# A nanobody against UPF0201 protein CVV28_09545

A phenylalanine at the very end of the target's chain marks one edge of this site, where a charged tail lies near a largely hydrophobic helical face. The target is UPF0201 protein CVV28_09545 from Methanobacteriales, possibly just one domain of it, and the binder is a 121-residue nanobody. Every structure and every effect on binding described here is computed, not measured.

Target sequence: MECLVEISSKINLTEDPEKVKKSIHNIFPKGNIQQDADKFFLKGNKDLLNNFKKTLEKREIIAVARLIMDNSLNDNTLTFYISKQTAFVNEINFSEGNSPLGDIQIKIDSSNLEEVLNWLAPIEEFDKF

Starting nanobody: QVQLQESGGGLVQAGGSLRLSCAASRSGFYIAISNWYRQPPGMQRELVATIDYYGSADYADSVKGRFTISRDRARNTVYLQMNSLKPEDTGVYYCNARILVVSEQRFQDYWGQGTQVTVSS

Numbering runs sequentially along each chain, not by an antibody scheme. All mutations are in the nanobody, and each variant is built from and compared with the current lead, initially the starting design.

## Y to Q at position 30, D to S at position 58, F to W at position 107

Y30 in CDR1 rests against the target's L67 and N71, D58 in CDR2 against its terminal F129, and F107 in CDR3 against its A63 and V64. With all three replaced, predicted affinity decreases sharply. The variant cannot be placed reliably, so its contacts offer no explanation.

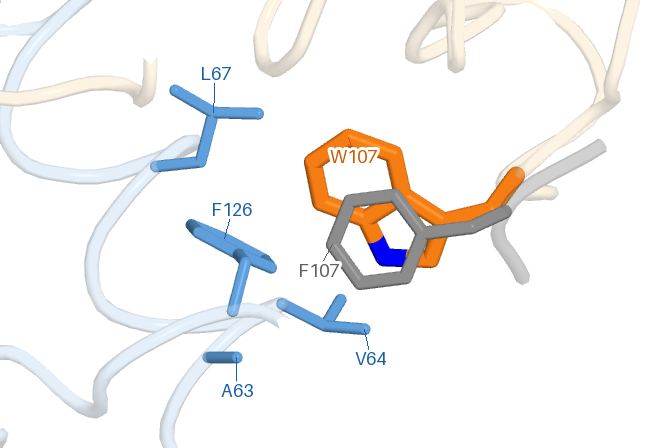
F to W at position 107, overlaid on the earlier pose near target A63, V64 and L67, with the old side chain gray, the new one orange and target residues blue. Only one of the repeated predictions is pictured each time, with dashes for its possible hydrogen bonds; some don't hold up in repeat predictions, and the text doesn't count them.

## D to S at position 52

D52 in CDR2 only grazes the target's K128. The serine variant is expected to be a stronger binder and becomes the current lead. In a shifted pose, S52 hydrogen-bonds to target D127 and the nanobody's Y53 to target D70, though some contacts with the tail's F126 and F129 disappear. Removing a negative charge beside an acidic tail probably helps.

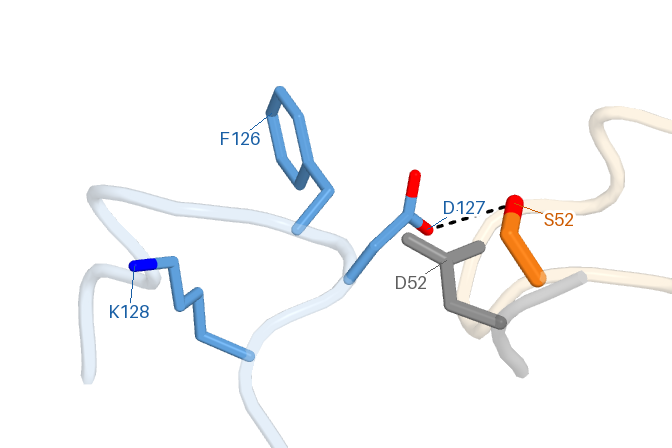
D to S at position 52, with target F126, D127 and K128.

## R to T at position 98, V to L at position 102, F to L at position 107

In CDR3, R98 touches the target's F129, V102 its F94, and F107 its A63, V64 and L67. Changing them together brings a large predicted loss. The pose moves, T98 finds no lasting partner, and both leucines merely brush the target helix. Some tail contacts return, but apparently too little to offset a loosened CDR3.

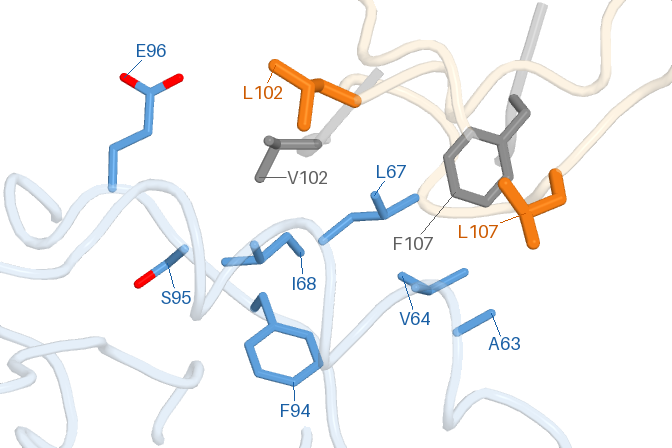
F to L at position 107 and V to L at position 102, with target A63, V64, L67, I68 and F94.

## V to E at position 102, F to W at position 107

V102 leans on the target's F94, while F107 covers its A63, V64 and L67. This variant scores far below the current lead. No dependable pose emerges; a charge at a hydrophobic contact or an oversized ring could each be responsible.

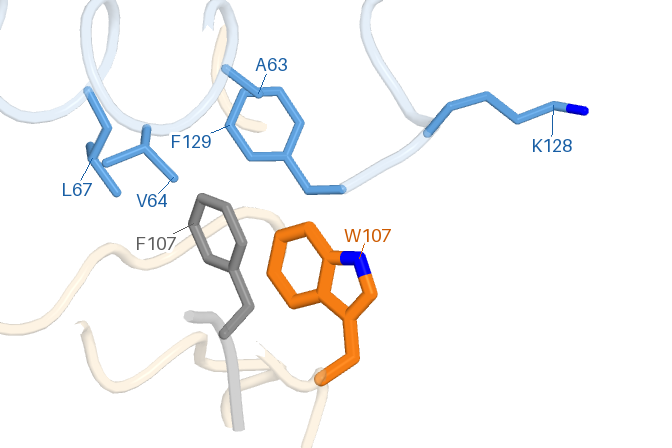
F to W at position 107, overlaid on the earlier pose, with target A63, V64 and L67.

## N to D at position 35

N35 in CDR1 has no consistent partner on the target. With aspartate there, predicted affinity is essentially unchanged, and the mutation is not kept. D35 also makes no lasting contact, so its charge seems to have nothing to act on in this pose.

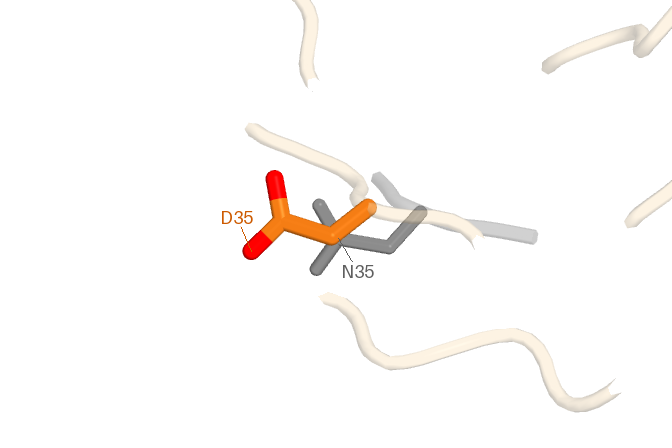
N to D at position 35, with no target residue close enough to draw.

## G to K at position 28, Y to E at position 53, L to M at position 100

The backbone of G28 in CDR1 hydrogen-bonds to the target's E96. Y53 in CDR2 touches target L67 and F126 and hydrogen-bonds to D70, while L100 in CDR3 lies on target V64, L67 and I68. The variant is a much poorer predicted binder, and its placement is uncertain. Glutamate near the target's D70 might be repelled, but that cannot be separated from the other mutations.

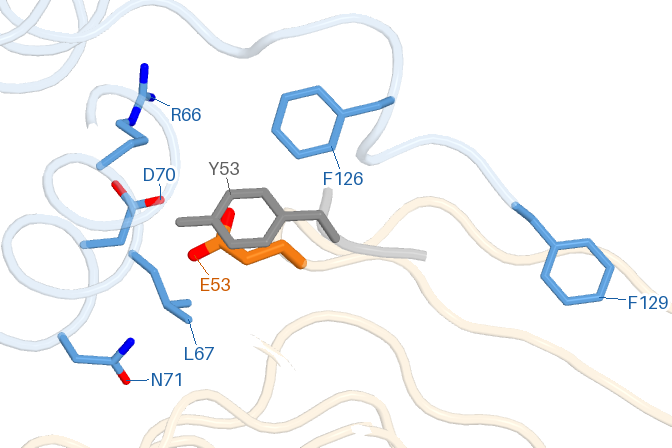
Y to E at position 53, with target R66, L67, D70 and N71.

## G to T at position 28, Y to I at position 53, F to I at position 107

Here the residues replaced are G28, bonded to the target's E96, and the rings of Y53 and F107, which share the target's L67. Predicted affinity decreases steeply, again without a trustworthy pose. Isoleucine supplies neither a flat ring nor a hydroxyl, though losing glycine's flexibility could matter too.

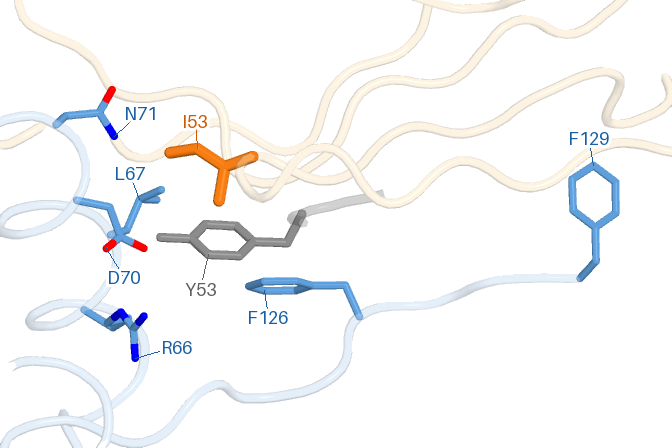
Y to I at position 53, with target R66, L67, D70 and N71.

## A to L at position 32, N to D at position 35, D to K at position 58

A32 in CDR1 just reaches the target's L67, and neither N35 nor D58 holds a contact in the current lead. The combination gives a predicted gain, and all three mutations are carried forward.

The pose shifts, letting L32 bridge the target's L67 and I123. D35 forms a salt bridge with target K128, and K58 forms one with target D127 while touching F129. CDR3 gives up a little contact. Better filling and charge matching are plausible reasons; since D35 alone made no difference, any benefit from it probably depends on its new setting.

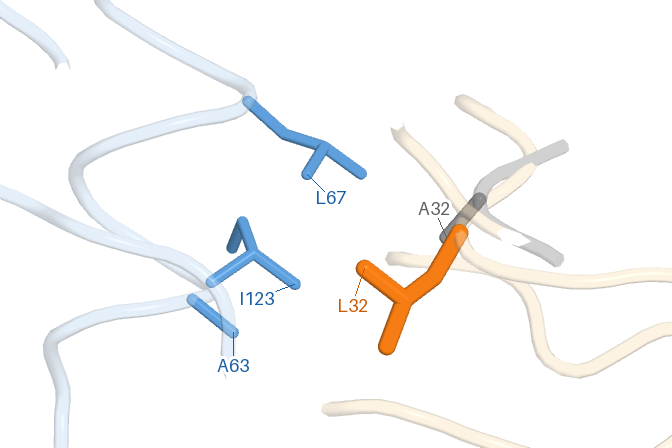
A to L at position 32, with the old binder overlaid on the new pose beside target A63, L67 and I123.

## Y to F at position 54, Q to V at position 108

Y54 in CDR2 hydrogen-bonds to the target's R66 and the backbone of I123, and lies against I123 and E125. Q108 in CDR3 has no regular partner. The variant scores above the current lead and replaces it.

F54 stays against target R66 and I123 without the hydrogen bonds, V108 makes no lasting contact, and the nanobody's R73 gains a salt bridge to target D70. That bridge may contribute, but the contacts do not clearly explain the result.

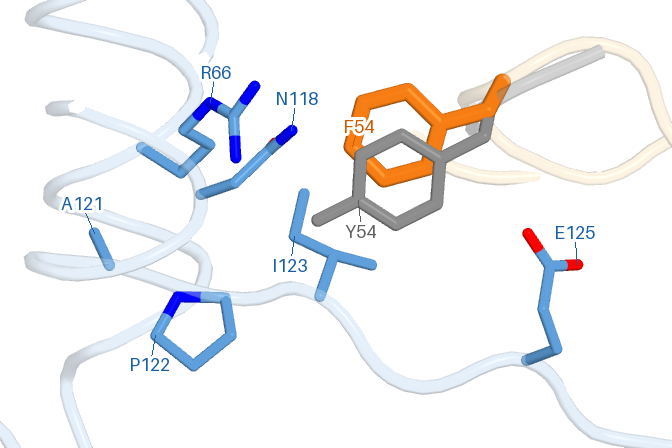
Y to F at position 54, with target R66, I123 and E125.

## F to L at position 29, I to S at position 33, F to Y at position 54

In CDR1, F29 has no stable contact and I33 touches the target's F126; F54 sits against target R66 and I123. Predicted affinity increases with these mutations, making this the current lead.

L29 remains unengaged, but S33 hydrogen-bonds to target K128. Y54 recovers its bonds to target R66 and I123 and adds one from its own backbone to E125. This polar network may outweigh the loss of the salt bridge between K58 and target D127. Both directions of the swap at position 54 appear in improved variants, so the hydroxyl's own value is unresolved.

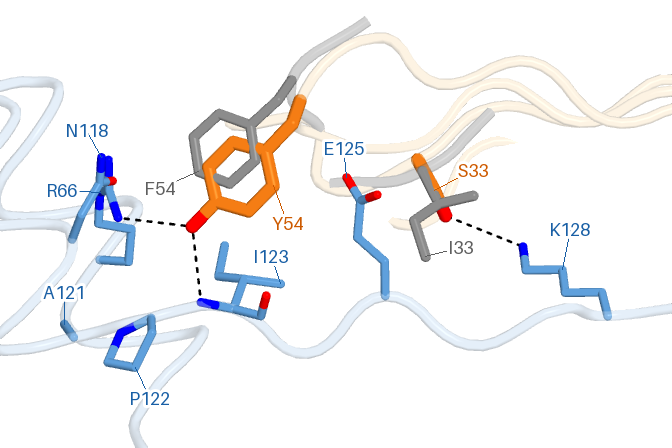
F to Y at position 54 and I to S at position 33, with target R66, I123, E125 and K128.

## Y to F at position 30, Y to W at position 54

Y30 lies across the target's L67, I68 and N71, and Y54 links its R66, I123 and E125. The variant is expected to be a weaker binder. F30 no longer reaches target I68, and W54 keeps the I123 hydrogen bond but loses those to R66 and E125. Either change could account for the decrease.

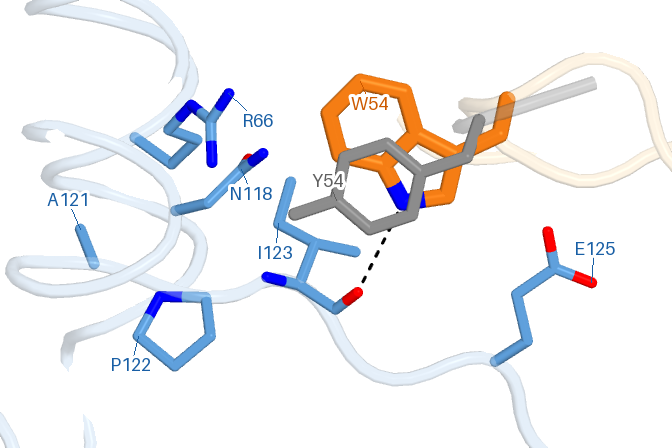
Y to W at position 54, with target R66, I123 and E125.

## Y to N at position 30, S to H at position 52, F to W at position 107

Y30 and F107 cover the target helix between A63 and N71, while S52 now hydrogen-bonds to target E125. The result is a large predicted loss. N30 bonds to target N71 but leaves I68, H52 trades target E125 for F126, and W107 leaves target A63. The nanobody's L32 also loses its contacts, suggesting a poorer fit across the hydrophobic face.

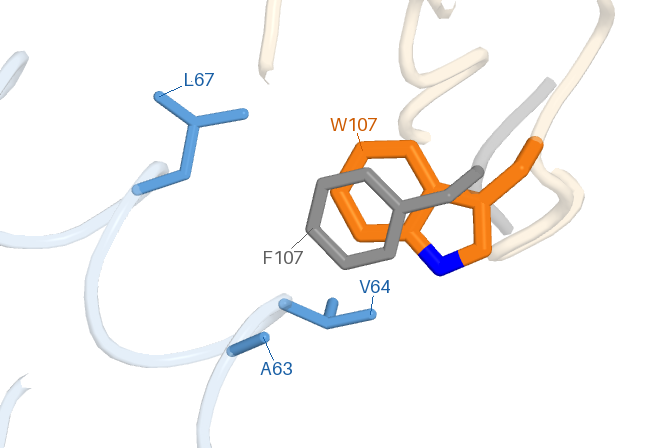
F to W at position 107, with target A63, V64 and L67.

## Y to F at position 59

Y59 in CDR2 skims the target's F129. The phenylalanine variant scores about level with the current lead, which stays. F59 makes the same glancing contact, so the hydroxyl appears to matter little.

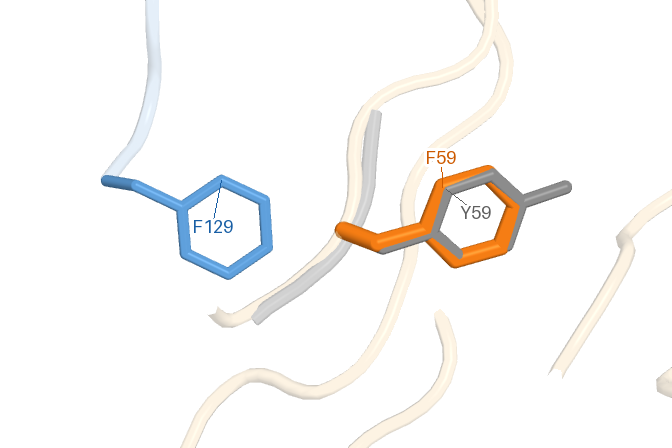
Y to F at position 59, with target F129.

## S to R at position 52, L to Q at position 100

S52 bonds to the target's E125, and L100 spans its V64, L67 and I68. Mutating both yields a far poorer predicted binder. R52 gains a salt bridge to target D127, but Q100 retains only target V64, and hydrogen bonds to target K128 and N93 vanish elsewhere. A polar amide probably suits this hydrophobic patch badly, although arginine's bulk may also disturb the tail.

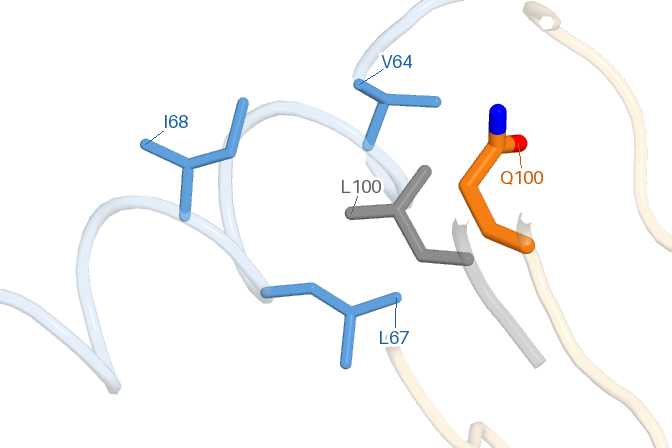
L to Q at position 100, with target V64, L67 and I68.

## D to W at position 35

D35 holds the target's K128 in a salt bridge. With tryptophan in its place, predicted affinity decreases greatly. W35 only brushes target F129, and the nanobody's S33, S52 and Y54 lose contacts with target K128 or E125. The aspartate seems to help position the tail, though tryptophan's size could itself be disruptive.

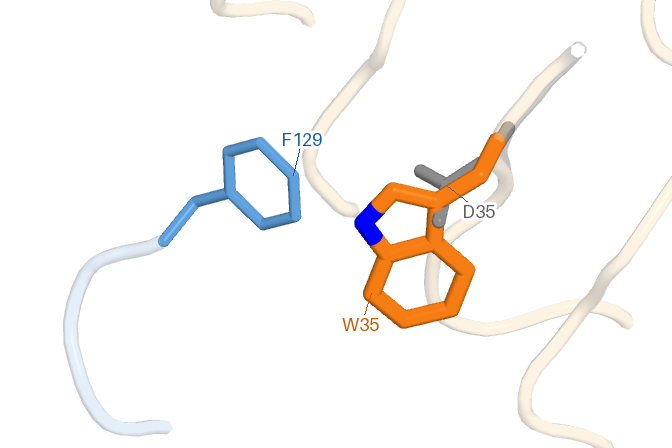
D to W at position 35, with the old binder overlaid on the new pose beside target F129.

## What this target wants

The best design is the variant that introduces L29 and S33 and restores Y54, also carrying L32, D35, S52, K58 and V108. It is predicted to bind far more strongly than the start, with a confidently modelled interface.

Final nanobody: QVQLQESGGGLVQAGGSLRLSCAASRSGLYILSSDWYRQPPGMQRELVATISYYGSAKYADSVKGRFTISRDRARNTVYLQMNSLKPEDTGVYYCNARILVVSEQRFVDYWGQGTQVTVSS

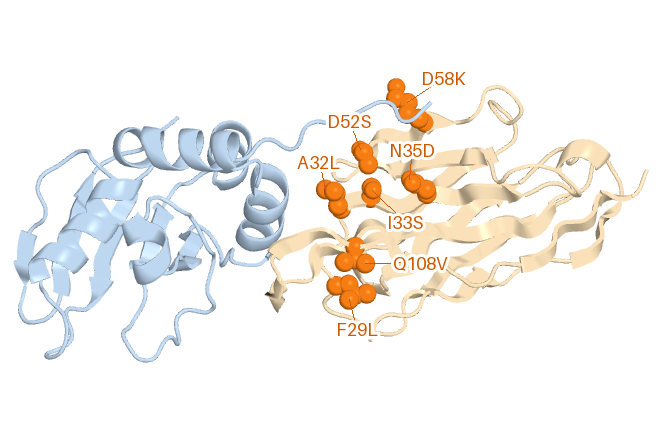
The final complex, with the target pale blue, the nanobody pale orange and side chains that differ from the start as orange spheres.

The predictions favor hydrophobic cover for the target helix around V64, L67 and I68, supplied by the nanobody's Y30, L32, Y53, L100 and F107. Y53 also bonds to target D70, and Q105 to target N93 and the F94 backbone. Position 54 accepts tyrosine or phenylalanine against target R66 and I123.

Along the target's tail, they favor small polar partners: serine at position 52 for E125, and serine at 33 with aspartate at 35 for K128. The nanobody's L47, K58 and A60 surround the terminal F129.

The clearest thing to avoid is tryptophan at position 35. Bulky residues at 52, polar replacements at 30 or 100, and any tested replacement of Y53 or F107 also accompany large predicted losses, though always alongside other mutations.